Biochemist: What is the target, and what is the starting binder?

Structural biologist: The target is a TusA family sulfurtransferase, and the binder is a nanobody. Every structure and binding effect here comes from computation, with none measured at the bench.

Biochemist: So the target reads: MVRHIVDARGSFCPGPITELIKTYRKAQTGDEIELLATDPAAKSDVAAWAAKSKNEVVEVKDEEGYIKIVIRVLSKGS

And the starting nanobody, numbered sequentially along its chain: QVQLVESGGGVVQTGDSLMLSCTVSGHISGDYANGWFRQTPRKQREFVAAITWSDGNTIYGNSVKGRFTVSRDNAKNMVYLRMNSLKPEDTAVYFCAVLLLFGAPSRTPNLYNYWGQGTQVTVSS

Co-folded model of the target and the binder:
């Protein structure tokens, strides 16, 4: 299991979700992707993407001035 | 404040079916997911099934896939777990839970915001 960190703080929609998806393409099943974001739309965008892509949010934490969202990669081919 | 009450637990034999119900009361703004988890005395809570409230999208734990069905009745604020082909390994306290994440379901118990008190299911050999 590898945890990939995507720091998208300071970027606006669709920046955080775009960077998450780029990292997802490099990740393997079983990996985690930790997204750091300040855009208020990031939580809902990531939740919608995870549901549609059959991947899963496993952590949501409100930090000081930003949020941390962690996704588990469940499906993407070998 | 959201409250969850499970019902329908009991003692059954291997191969039997049982349906659990969960009444969801209180105010929830926006879309959410309902989850079912189960716990035995020696283990962490195991994910069973979840369903998105608005569109009925479902996910299942590997150990119950094909045997259990989660469903909901929006008008009654009820969630159901139909358990078929029960095995002794299914013996546990079953918990209903709610996840406030825009309808996204999850297998991760620590994400869930509200929990019921649980109902015992015992499957004898």

Where is the site?

Structural biologist: It spans the target's helical residues Lys43, Ser44, Ala47, Ala48 and Ala51, a strand from Glu56 to Val60, and loop residues Lys54, Asn55 and Leu74. The nanobody starts out gripping through CDR3, and all replacements are in the nanobody.

Biochemist: What does Leu101→Asn do in CDR3?

Structural biologist: Leu101 rests against the target's Lys43, Ala47 and Val57. The design scores far below the start and has no reliable pose. A polar amide probably suits this greasy patch poorly.

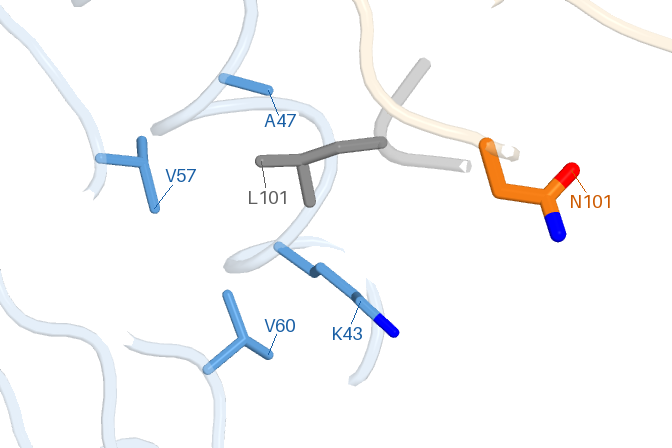
Leu101→Asn beside the target's Lys43, Ala47, Val57 and Val60, with the old side chain gray, the new orange and target residues blue. In every panel, a dashed line is a polar contact in that particular model; some don't hold up in repeat predictions, and the text doesn't count them.

Biochemist: And Thr108→Leu?

Structural biologist: Thr108 leans on the target's Val58. The replacement is predicted to destabilize the complex greatly, leaving the placement uncertain. Leucine may be too bulky or nonpolar beside the strand.

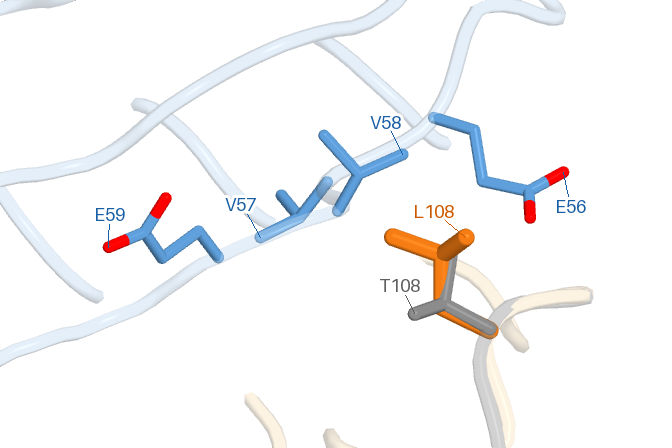
Thr108→Leu, overlaid on the earlier pose, near the target's Glu56 to Glu59.

Biochemist: What about Leu101→Pro with Ala104→Ile?

Structural biologist: Both original residues touch the target's Ala47, with Leu101 also reaching Lys43 and Val57. The pair ranks far lower, with no dependable pose. Proline could distort the loop or isoleucine crowd the helix; their effects can't be separated.

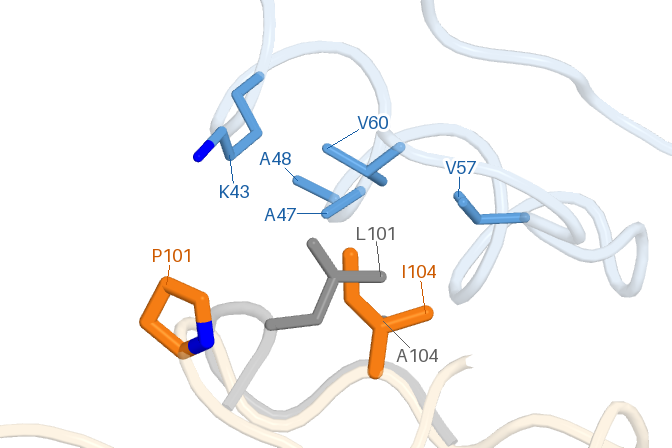
Leu101→Pro and Ala104→Ile, overlaid on the earlier pose, near the target's Lys43, Ala47 and Val57.

Biochemist: How does Pro105→Phe fare?

Structural biologist: Pro105 only grazes the target's Glu56. This design is expected to be a much stronger binder and becomes the best design so far. Phe105 lies against the target's Glu56 and Leu74 and forms a backbone-to-backbone hydrogen bond with Val57, although contacts with Lys43 and Ser106's bond to Glu56 disappear. Unlike proline, phenylalanine has a backbone NH to donate, so both backbone and ring may contribute.

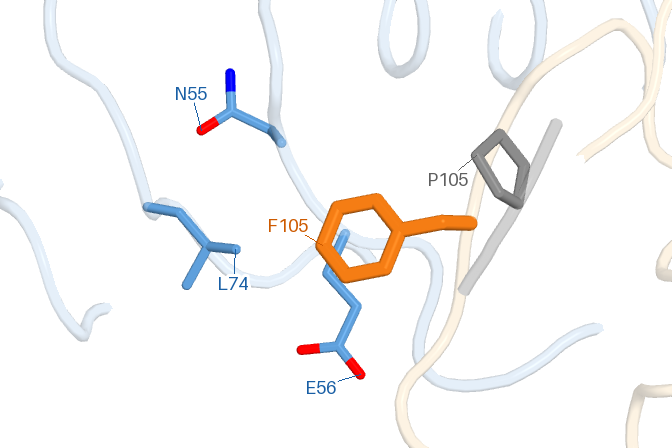
Pro105→Phe beside the target's Asn55, Glu56 and Leu74.

Biochemist: And Ala104→Leu on that background?

Structural biologist: Ala104 sits against the target's Ala47. The design scores far below the best so far and cannot be placed confidently. There is probably little room against the helix.

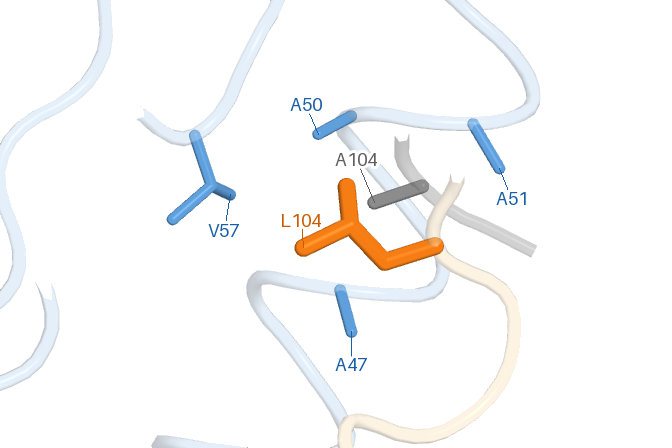
Ala104→Leu among the target's Ala47, Ala50, Ala51 and Val57.

Biochemist: What happens with Arg107→Met?

Structural biologist: Arg107 touches the target's Leu74 and holds Glu56 through packing, a salt bridge and a backbone hydrogen bond. The ranking hardly moves, so arginine stays. Methionine keeps the packing and backbone bond with Glu56, suggesting the charge is dispensable.

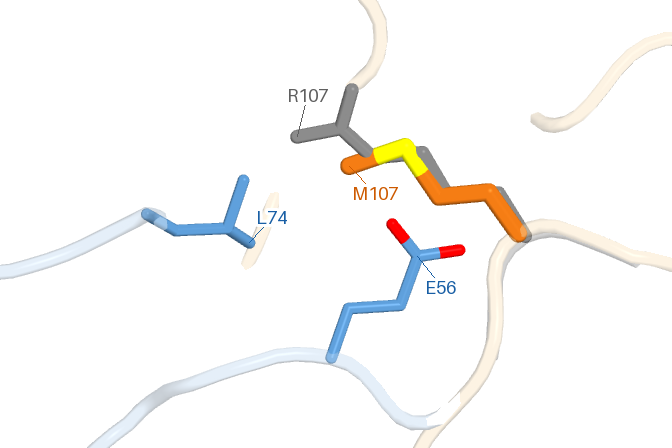
Arg107→Met beside the target's Glu56 and Leu74.

Biochemist: And Phe102→Asn together with Phe105→Pro?

Structural biologist: Phe102 covers the target's Ser44 and Ala47, while Phe105 engages Glu56, Leu74 and the Val57 backbone. A much weaker binder is expected. Asn102 hydrogen-bonds to the target's Ser44 and touches Ala47 and Ala48, but Pro105 merely brushes the strand. Undoing the earlier gain could explain the drop, so Asn102 can't be judged separately.

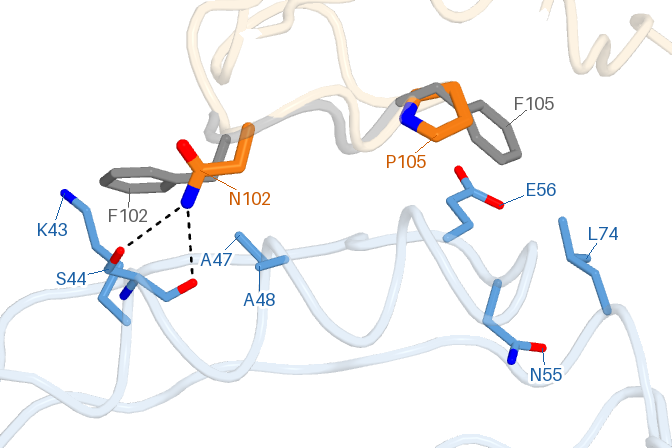
Phe102→Asn and Phe105→Pro near the target's Ser44, Ala47, Glu56 and Leu74.

Biochemist: What about Gly103→Ala?

Structural biologist: Gly103 scarcely meets the target's Ala51. Adding just a methyl group is predicted to destabilize the complex severely, and no trustworthy pose emerges. Space may be tight, or the loop may need a backbone shape that favors glycine.

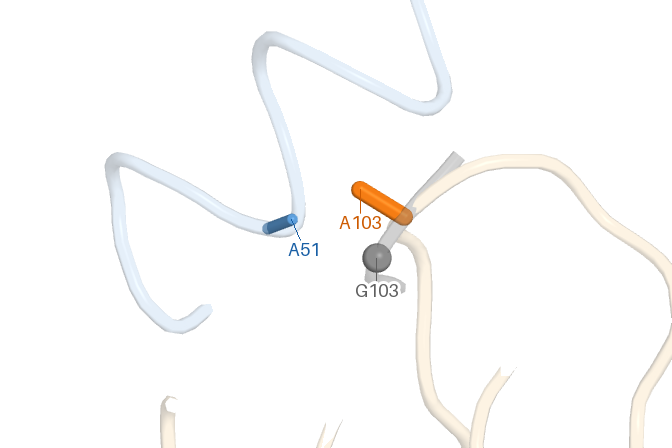
Gly103→Ala beside the target's Ala51.

Biochemist: And Gly103→Leu?

Structural biologist: Starting from the same faint contact with the target's Ala51, this too ranks far lower, its pose unresolved. Either explanation still fits.

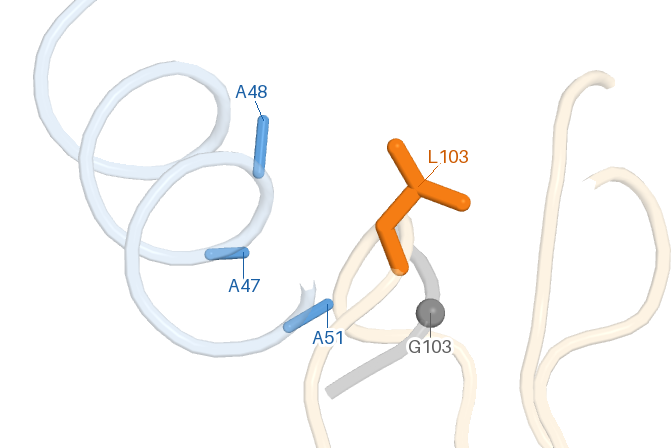
Gly103→Leu near the target's Ala47, Ala48 and Ala51.

Biochemist: What does Asn57→Phe do in CDR2?

Structural biologist: The nanobody's Asn57 skims the target's Lys54. The design scores above the best so far and takes its place. Phe57 and Phe105 now both press on that lysine, and the nanobody's Asp55 forms a salt bridge with it. The rings plausibly cradle its hydrocarbon stem and position its charged tip.

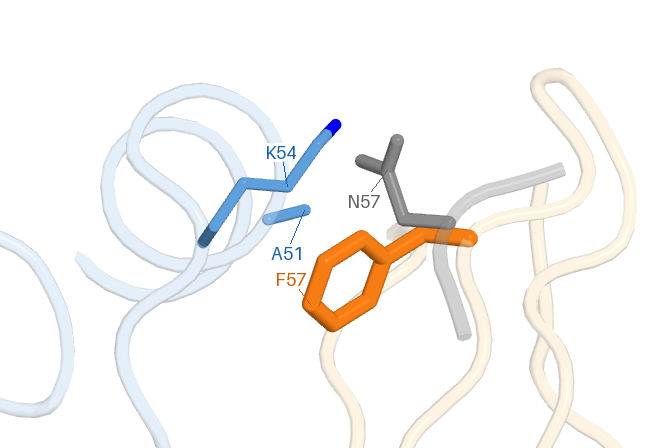
Asn57→Phe near the target's Ala51 and Lys54.

Biochemist: And Ser106→Asp, back in CDR3?

Structural biologist: Ser106 hydrogen-bonds to the backbone of the target's Val57. This design is expected to be a far weaker binder and lacks a credible pose. Aspartate loses the hydroxyl donor and brings negative charge near the target's Glu56 and Glu59, and either could hurt.

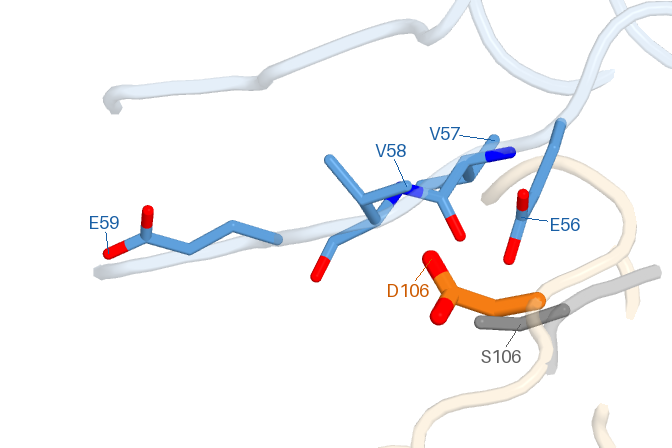
Ser106→Asp, overlaid on the earlier pose, near the target's Glu56 to Glu59.

Biochemist: How about Arg107→Trp?

Structural biologist: Arg107 retains its hold on the target's Glu56 and lies near the similarly charged Arg72. The design ranks much lower. Trp107 keeps the backbone bond and packing on Glu56 but loses the salt bridge, and Ala104 leaves the target's Ala47. Methionine lost that bridge harmlessly, so the rigid, bulky ring is the likelier cause.

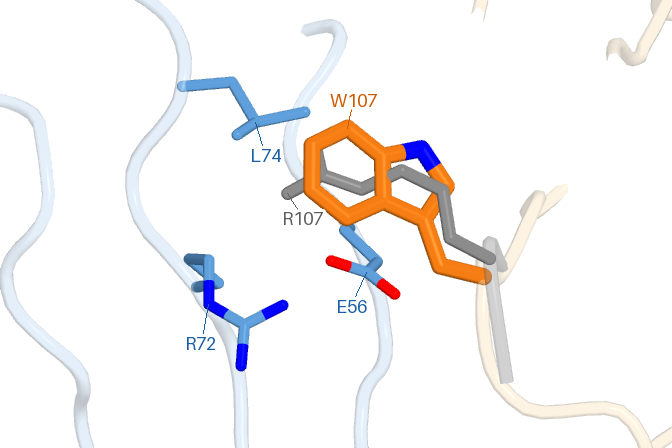
Arg107→Trp among the target's Glu56, Arg72 and Leu74.

Biochemist: And Leu101→Met?

Structural biologist: In the best design so far, Leu101 contacts the target's Lys43, Ala47 and Val57. The two score about level, and leucine stays. Met101 trades Lys43 for Val60 while nearby contacts shuffle. Given the asparagine result, a hydrophobic chain seems to matter more than its exact shape.

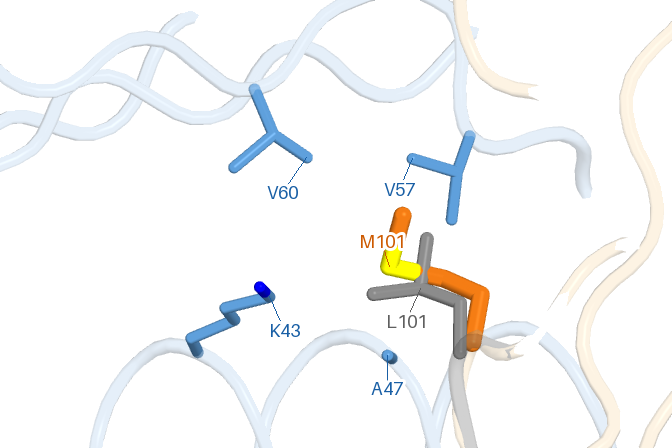
Leu101→Met among the target's Lys43, Ala47, Val57 and Val60.

Biochemist: What about Gly103→Thr with Ala104→Leu?

Structural biologist: Gly103 is just within reach of the target's Ala51, and Ala104 nestles against Ala47 and Val57. Together the replacements score far below the best so far, without a settled pose. Enlarging either position alone was already costly, so both may contribute.

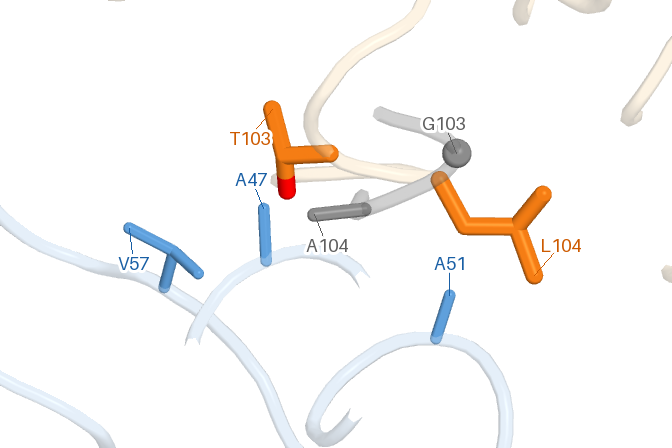
Gly103→Thr and Ala104→Leu near the target's Ala47, Ala51 and Val57.

Biochemist: And Gly30→Ser with Thr108→Asn?

Structural biologist: Gly30, in CDR1, has no lasting target contact, and Thr108 now only brushes the target's Glu56 and Val58. The pair is predicted to stabilize the complex, giving a new best design so far. Asn108 hydrogen-bonds to the target's Val58 backbone, while Ser30 makes no steady contact and packing on Ala47 and Val60 thins. The new bond is a plausible cause, though neither replacement appears alone.

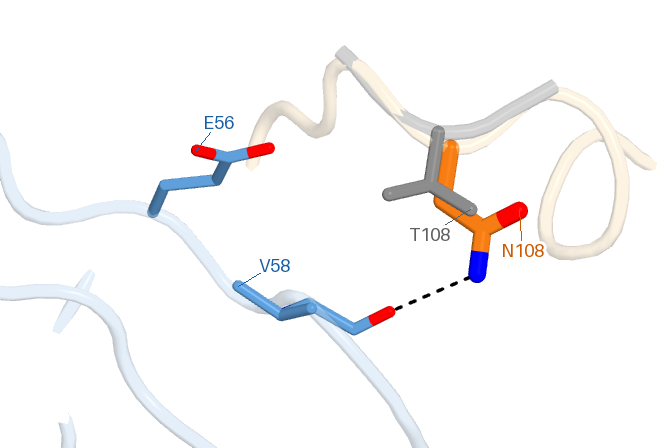
Thr108→Asn beside the target's Glu56 and Val58.

Biochemist: What does Phe102→Tyr do?

Structural biologist: Phe102 lies over the target's Ser44 and Ala47. The score is essentially unchanged, so phenylalanine remains. Tyr102 keeps both contacts and adds Ala48, but its hydroxyl apparently offers little.

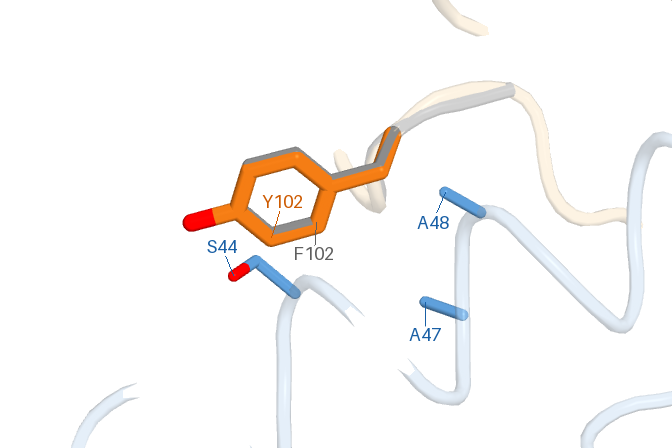
Phe102→Tyr beside the target's Ser44, Ala47 and Ala48.

Biochemist: And Phe57→Arg?

Structural biologist: The nanobody's Phe57 rests on the target's Lys54. The design ranks lower. Arg57 still touches the lysine, but Asp55's salt bridge goes, as do Phe105's contacts with the target's Lys54 and Asn55. A positive charge beside lysine probably unsettles the cluster.

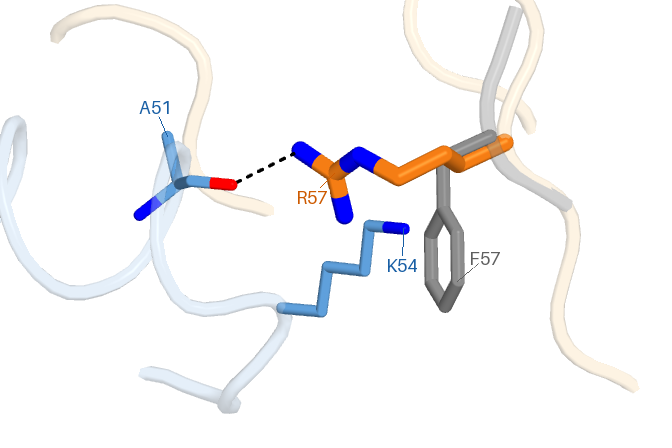
Phe57→Arg near the target's Ala51 and Lys54.

Biochemist: Which design is best overall?

Structural biologist: The one carrying Gly30→Ser, Asn57→Phe, Pro105→Phe and Thr108→Asn. It has a confidently modelled interface and is expected to be a much stronger binder than the start.

Its sequence is: QVQLVESGGGVVQTGDSLMLSCTVSGHISSDYANGWFRQTPRKQREFVAAITWSDGFTIYGNSVKGRFTVSRDNAKNMVYLRMNSLKPEDTAVYFCAVLLLFGAFSRNPNLYNYWGQGTQVTVSS

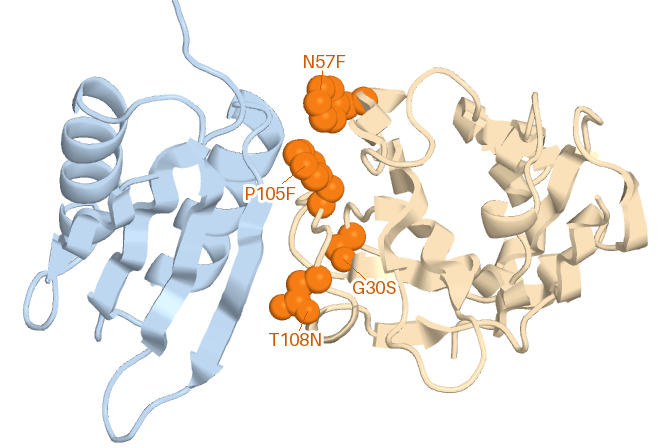
The final complex, with the target pale blue, the nanobody pale orange and side chains that differ from the start as orange spheres.

Biochemist: So what does this target want from a binder?

Structural biologist: The predictions favor hydrogen bonds along the target's strand, flanked by hydrophobic packing. The nanobody's Phe105 and Ser106 bond to the Val57 backbone and Asn108 to the Val58 backbone, while Leu111 covers Val57 and Glu59. Position 107 suits a long, flexible chain against the target's Glu56, charged or not.

Toward the helix, they favor leucine or methionine at nanobody position 101, accept either phenylalanine or tyrosine at 102, and prefer glycine at 103 and alanine at 104. The target's Lys54 suits the rings of Phe57 and Phe105, with the nanobody's Asp55 pairing with its charge.

In the nanobody, they argue against enlarging 103 or 104, and against asparagine at 101, proline at 105, aspartate at 106, tryptophan at 107, leucine at 108 and arginine at 57.